Client: An aspartate sits on a strand beside a hydrophobic patch of my target, an arrestin-like N-terminal domain-containing protein from Planctomycetota. What suits such a site?

The target sequence is: MIQIKIENEASVFTPGDQINGVVHWSDLTGDSLEVRLIWFTIGKGDRDFELVATHRVVSYGPSGSERFQFEAPRRPQSFSGKLISLQWAIEAIVFPDQDAARVDLVISNSGQEINIAESSE

My starting minibinder, of 85 residues, is: MKYFNKEELEKLYSKVVKDLIVNGFSKEFSEEQKNVIKELEKILTEDFEKFFKPYENSEEEPPEEVLKNFDEFYELIEKGKKLLQ

The two are predicted to dock like this:
């Protein structure tokens, strides 16, 4: 079992913000556990993905917890369109089994996801 | 111009939008950029299914209004590329 908790239950960030959290795990088998800051696209066209930052768990064992910190990048911004979306996430993944947990984030200059599908202006 | 392929149009759209999201925005997402993306989405969703799909991959030339709408699509693609600058 893997759980990711973001400090103050935050899910929206602006560039330069610190993304602070804790990964909790129990009853894991495997060699290593990583916490990753990623973005990816969903929808039409080719899929893009970027691994922006990695926190490798130092005191890995069958159970435990560890703090992590990432800095929210300047770009790309979280985006939602009818045909394509760009999403940010923190993902904790165990190797080699590749069990994972994920928490979705918004990173944008305005503090809101750029949303074309419902934009009224 | 006699052949319309939705997948090819979607690839052009996707490339422009991804370039705008990933490479073009350093500070603020402009209203021009939002409008270009919104218009392209409308062509590829609502307008395409209603007005263009009967002519997709057709050997027959579609009506002039359909051809004009595809010209508008390509003009929007070029506008999106220029907004990257």
């Amino acid at each position: 079992m893997i759980q990711i908790k973001i400090e103050n239950e935050a899910s929206v960030f602006t560039p330069g913000d610190q993304i602070n959290g804790v990964v909790h795990w129990s009853d894991l088998t495997g060699d290593s556990l990583e916490v990753r800051l990623i973005w990816f696209t969903i929808g039409k066209g080719d899929r893009d993905f970027e691994l922006v930052a990695t926190h490798r768990v130092v005191s890995y064992g069958p159970s435990g917890s560890e703090r992590f910190q990432f800095e929210a990048p300047r770009r790309p911004q979280s985006f939602s369109g009818k045909l394509i979306s760009l999403q940010w996430a923190i993902e904790a993944i165990v190797f080699p089994d590749q069990d994972a947990a994920r928490v979705d984030l918004v990173i944008s200059n305005s503090g809101q996801e750029i949303n074309i599908a419902e934009s009224s202006e | 111009m006699k052949y319309f392929n939705k997948e090819e149009l979607e690839k052009l759209y996707s490339k422009v939008v991804k370039d705008l999201i990933v490479n073009g925005f350093s500070k603020e997402f402009s209203e021009e950029q939002k409008n270009v993306i919104k218009e392209l989405e409308k062509i590829l969703t609502e307008d395409f299914e209603k007005f263009f799909k009967p002519y997709e991959n057709s050997e027959e030339e579609p009506p002039e209004e359909v051809l004009k709408n595809f010209d508008e699509f390509y003009e929007l693609i070029e506008k999106g590329k220029k907004l990257l600058q």

Consultant: All the structures and outcomes we discuss come from computation, not experiment. That aspartate is target D48, which faces the binder's first helix. The patch includes target F79, L83 and I84, and the binder's first two helices share it.

Client: What comes of E10Y and S14Q in the first helix, with K38I in the second?

Consultant: Computed binding is about unchanged, so the starting design stays. Binder Y10 keeps target K44 and adds L83, Q14 adds a hydrogen bond to the target's D46 backbone, and I38 reaches target S120 as well as I116. Extra contacts need not add up to a gain.

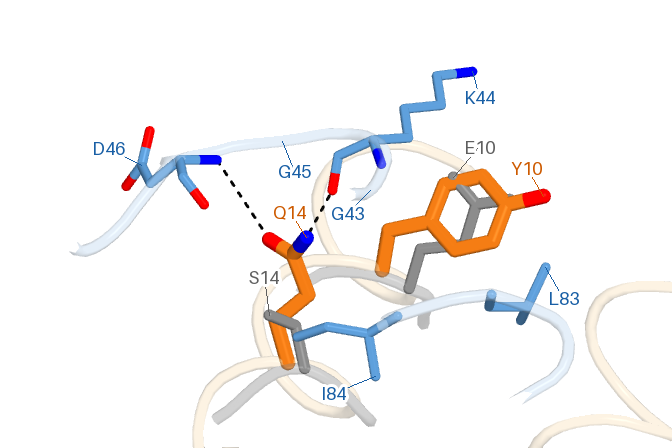
S14Q and E10Y, with old side chains gray and new ones orange, near target K44, D46 and L83 in blue. In every panel, a dashed line is a polar contact in that particular model; the description keeps to bonds found in a majority of the models.

Client: And K34I, in the second helix?

Consultant: Computed binding goes up, making this the best design so far. The lysine lies against target I116, whereas isoleucine meets target I114. A branched hydrocarbon probably suits that nonpolar surface, although the binder also loses two residues' packing against target F79 and the hydrogen bond from its own S14.

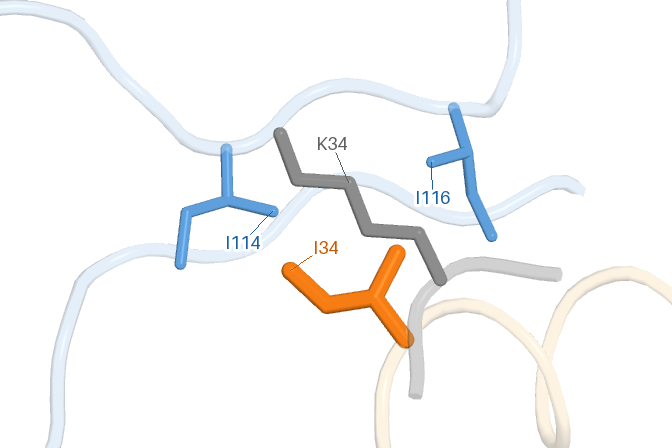
K34I beside target I114 and I116.

Client: Keeping that, what about K18R in the first helix?

Consultant: This candidate is predicted to bind more tightly, and R18 carries forward. Both side chains form a salt bridge with target D48, but arginine gives up lysine's contacts with target T41, D46 and I84, while binder I21 picks up I84. Arginine's flat, charged tip may pair better with the carboxylate.

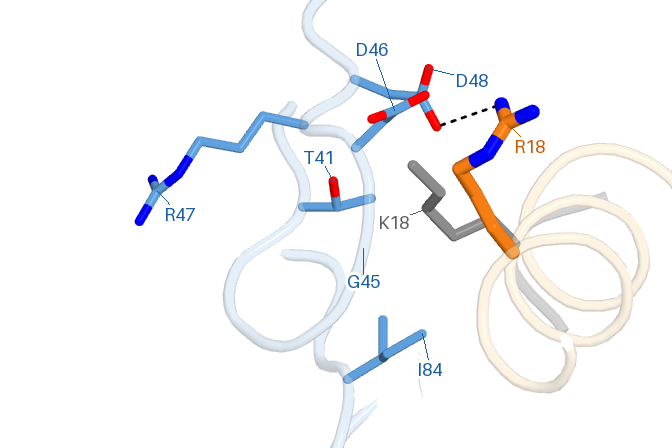
K18R among target T41, D46, D48 and I84.

Client: How does R18H compare?

Consultant: It is inferior by the score. Histidine touches target T41 and hydrogen bonds to D48, but the salt bridge disappears. A shorter, mostly neutral ring seems a poor replacement for a full positive charge.

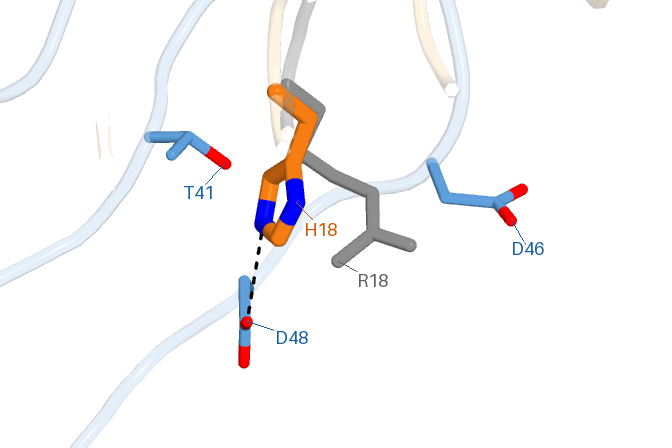
R18H near target T41, D46 and D48.

Client: What does N23R do, farther along that helix?

Consultant: The score is essentially level, so the asparagine stays. It only grazes target R75, and arginine finds no lasting partner, so there is apparently little to lose or gain in this swap.

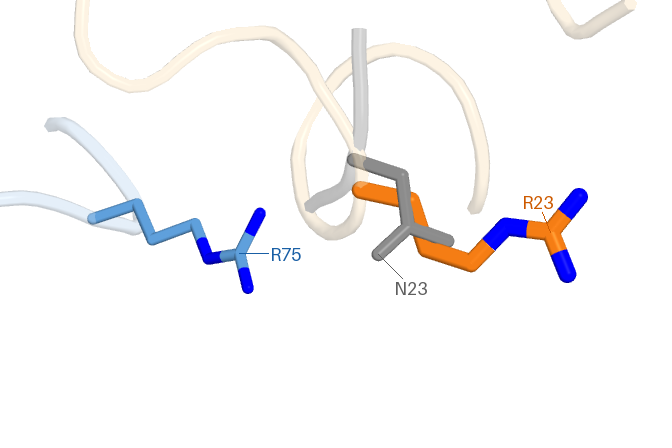
N23R beside target R75.

Client: Suppose the substitution is R18E?

Consultant: Computed binding goes down. Glutamate replaces the salt bridge with a negative charge close to target D48, and the two acids probably repel.

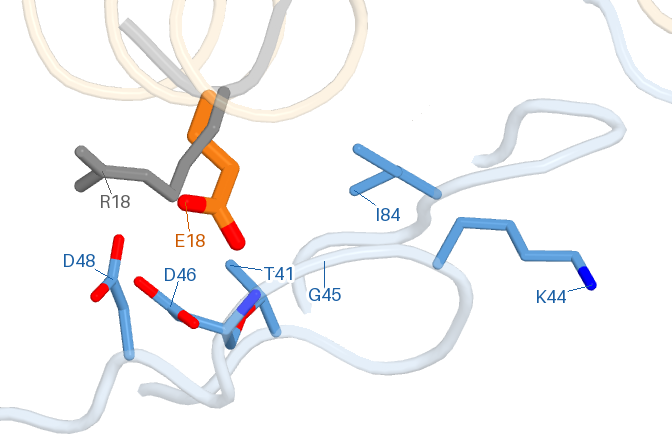
R18E with target T41, D46 and D48.

Client: What about K11E in the first helix, plus I37F and T45D in the second?

Consultant: That candidate is predicted to bind far more weakly. Binder position 11, previously without a steady contact, now puts an acid near target D46. Binder I37 rests on target F79 and I116, but the bulkier phenylalanine only skims I116. Binder position 45 trades packing on target L83 for a glancing touch of K82. Any of these could contribute.

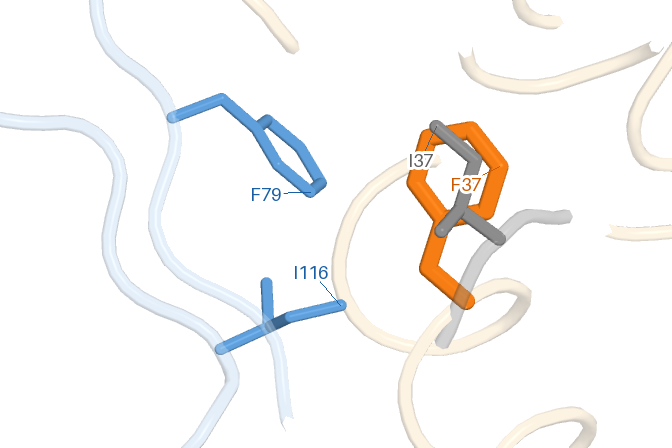
I37F near target F79 and I116.

Client: And K38L alone?

Consultant: By the score, it is inferior to the best design so far. Lysine and leucine both lie against target I116, so the contacts don't explain the drop.

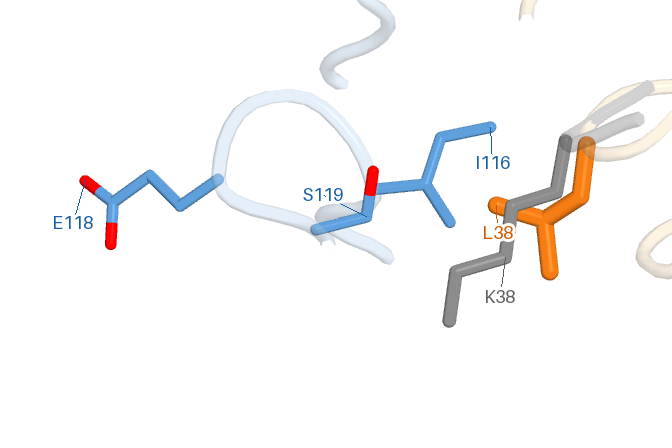
K38L alongside target I116, E118 and S119.

Client: How does L44S fare, in the second helix?

Consultant: Weaker binding is predicted. The leucine packs against target L83, which the small, polar serine hardly reaches, so lost hydrophobic contact is a likely cause. Elsewhere, binder K27 gains a backbone hydrogen bond to target N109, but contacts with target K44 and I84 and a salt bridge to K82 are lost.

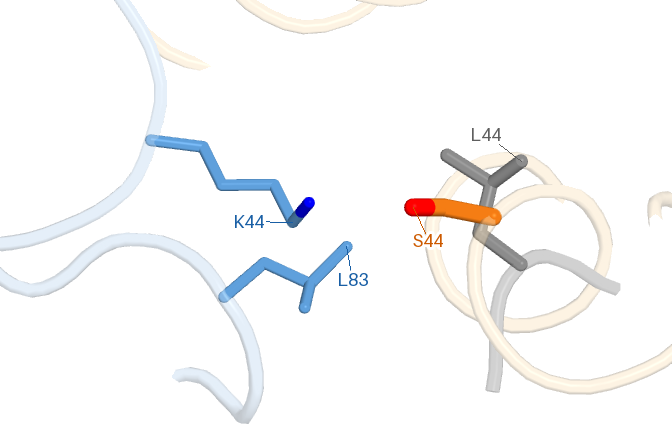
L44S near target K44 and L83.

Client: What happens with E41F, one helical turn earlier?

Consultant: Computed binding goes down sharply. The glutamate nestles against the target loop from G81 to L83, hydrogen bonding to the backbone of K82 and L83. Phenylalanine's side chain cannot make those bonds, which may be the reason, but this candidate has no reliable placement on the target, so its contacts are uncertain.

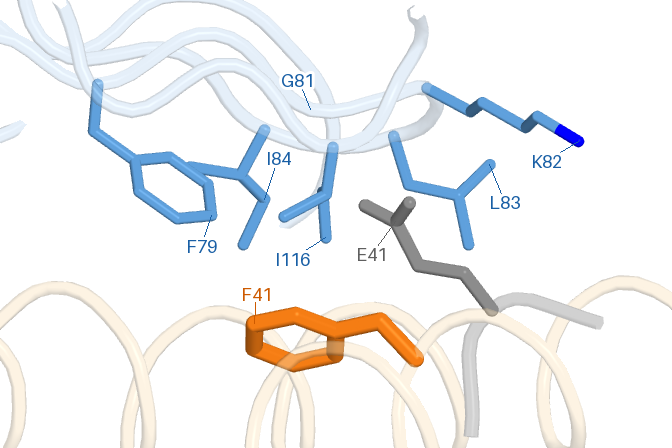
E41F, with the variant laid onto the earlier design's pose, beside target G81, K82 and L83.

Client: Take K27R in the loop between the helices, with T45S and E46I in the second helix.

Consultant: The combination is far inferior by the score. Neither lysine nor arginine at binder position 27 holds a steady contact here. T45S removes packing against target L83, and E46I removes the salt bridge to target K82. Those two losses are the likelier causes, though neither is isolated.

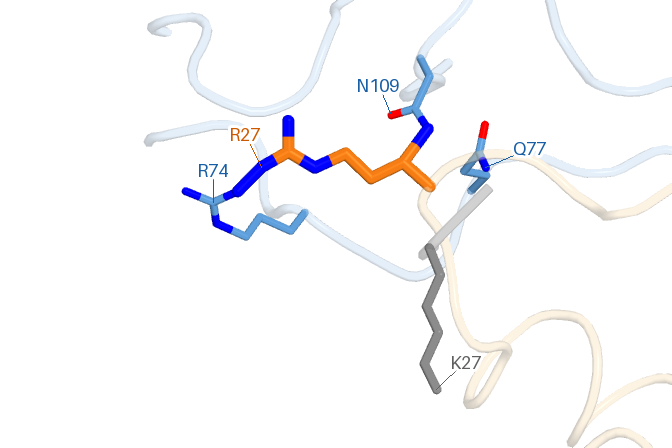
K27R, with the old binder laid onto the new pose, near target R74, Q77 and N109.

Client: How about E10Q, I37V and K38H together?

Consultant: Much weaker binding is predicted. Binder Q10 still touches target K44 but lacks the glutamate's salt bridge. The shorter V37 keeps target I116 and loses F79, while H38 exchanges packing on target I116 for a hydrogen bond to its backbone. Lost charge pairing and thinner packing are plausible reasons, but their shares can't be separated.

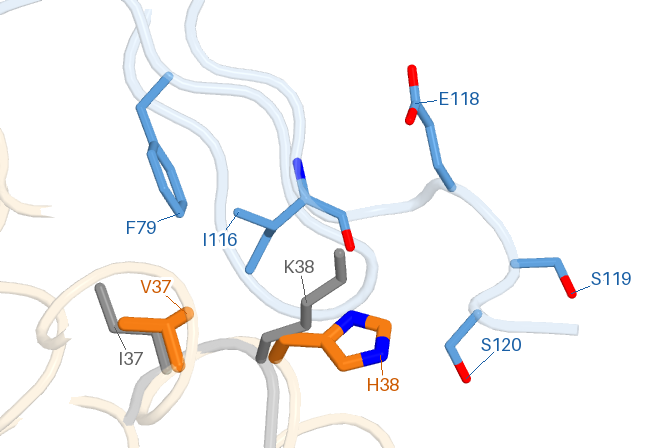
K38H and I37V with target F79, I116 and S120.

Client: Back in the first helix, what does R18F give?

Consultant: Computed binding goes down. The ring lies against target W39, T41 and D48, but forms no salt bridge. As with histidine, touching more of the strands apparently fails to make up for the missing charge.

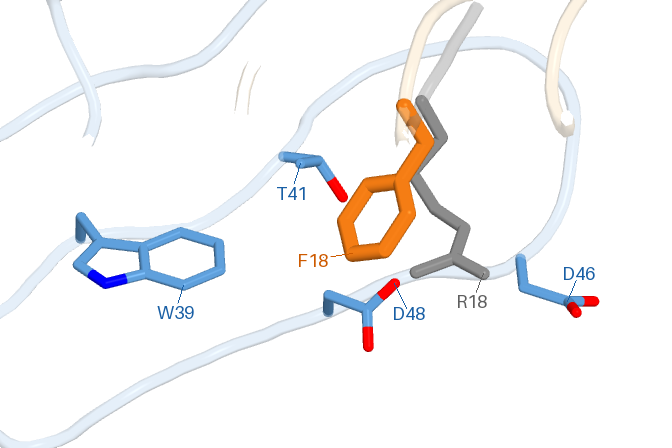
R18F among target W39, T41 and D48.

Client: And F25Y, in the binder's loop?

Consultant: This one is predicted to bind more weakly. In the best design so far, the phenylalanine sits against target F79 and I114, while tyrosine keeps no stable contact. Its hydroxyl may be hard to accommodate on that nonpolar surface.

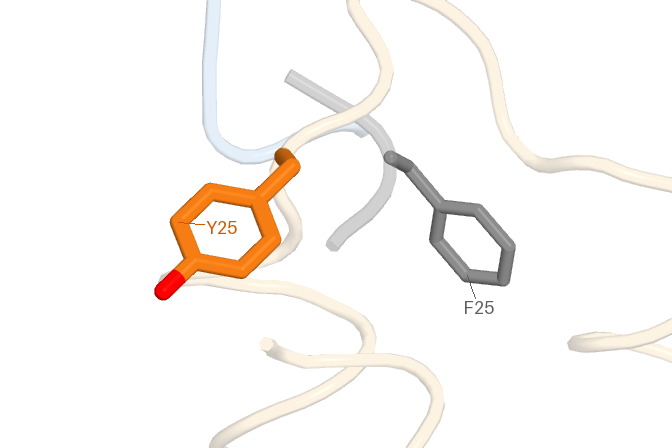
F25Y, with the old binder laid onto the new pose and no target residue close enough to draw.

Client: What is the result for V22D, in the first helix?

Consultant: Computed binding falls a long way. The valine rests on target W39, and with aspartate the binder cannot be placed with confidence. My inference is that a short acid covers the tryptophan poorly and is repelled by nearby target D48.

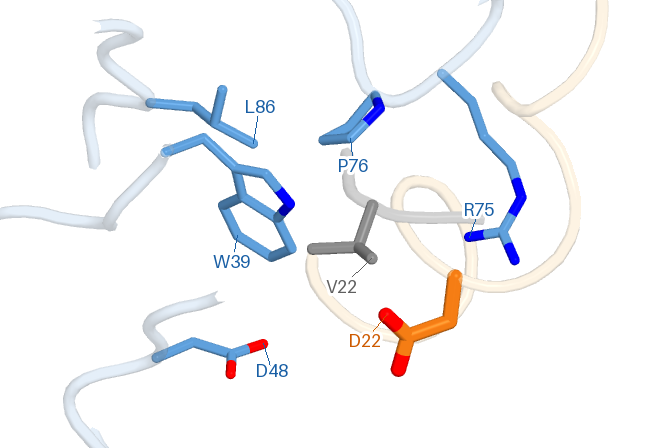
V22D near target W39, D48 and P76.

Client: What about V22K, with Q33E and E41D in the second helix?

Consultant: It is superior by the score and becomes the best design so far. Binder K22 keeps valine's contact with target W39 and adds a salt bridge to D48, plausibly because lysine has both a hydrocarbon stem and a positive tip. Binder position 33 has no steady contact either way. The shorter D41 touches only target K82, losing the glutamate's backbone hydrogen bonds. Meanwhile binder S14 regains its bond to the target's K44 backbone, and binder R18 adds target D46 and I84. The new salt bridge is an appealing explanation, but no candidate isolates it.

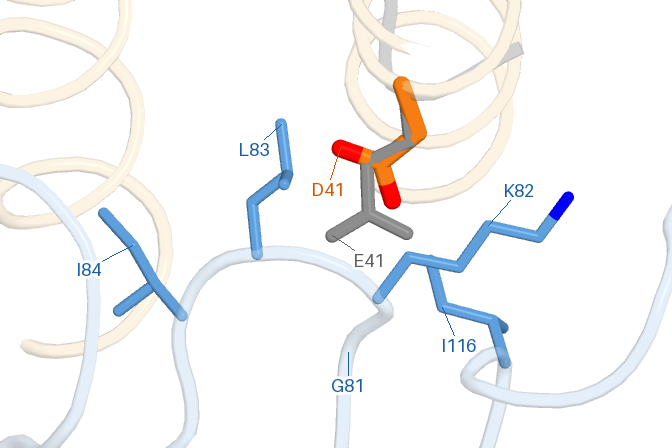
E41D beside target G81, K82 and L83.

Client: Which design is best overall?

Consultant: The one carrying K18R, V22K, Q33E, K34I and E41D. It is predicted to bind far more tightly than the start, and its interface is modelled with confidence.

Its sequence is: MKYFNKEELEKLYSKVVRDLIKNGFSKEFSEEEINVIKELDKILTEDFEKFFKPYENSEEEPPEEVLKNFDEFYELIEKGKKLLQ

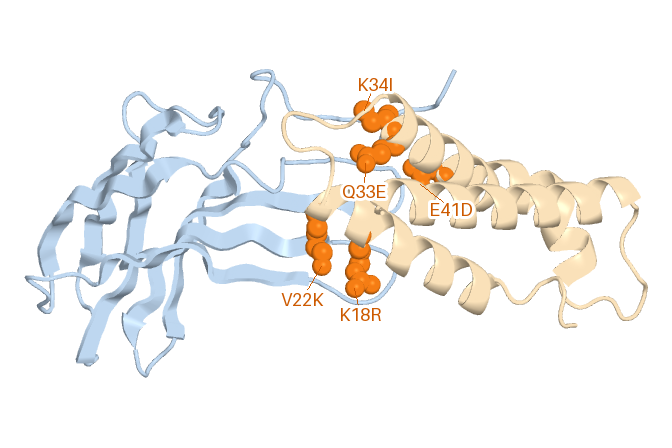
The whole final complex, with the target pale blue, the binder pale orange and side chains that differ from the start as orange spheres.

Client: So what does this target want from a binder?

Consultant: The predictions favor positive charge facing target D48: arginine at binder position 18 and, less certainly, lysine at 22. They also favor hydrophobic cover for the patch, with binder Y13, V17 and I21 on target I84, I21 and I37 on target F79, and L44 and T45 on target L83. Isoleucine is preferred to lysine at binder position 34, and phenylalanine to tyrosine at 25. At the edges, binder E10 and E46 pair with target K44 and K82, though the evidence for each comes only from combined substitutions.

At binder position 41, both acids appear in favored designs, while phenylalanine fares badly. The predictions also argue against acids at binder positions 18 and 22, neutral rings at 18, serine at 44 and leucine at 38. Matching each side chain to the local charge and shape appears to matter more than adding contacts.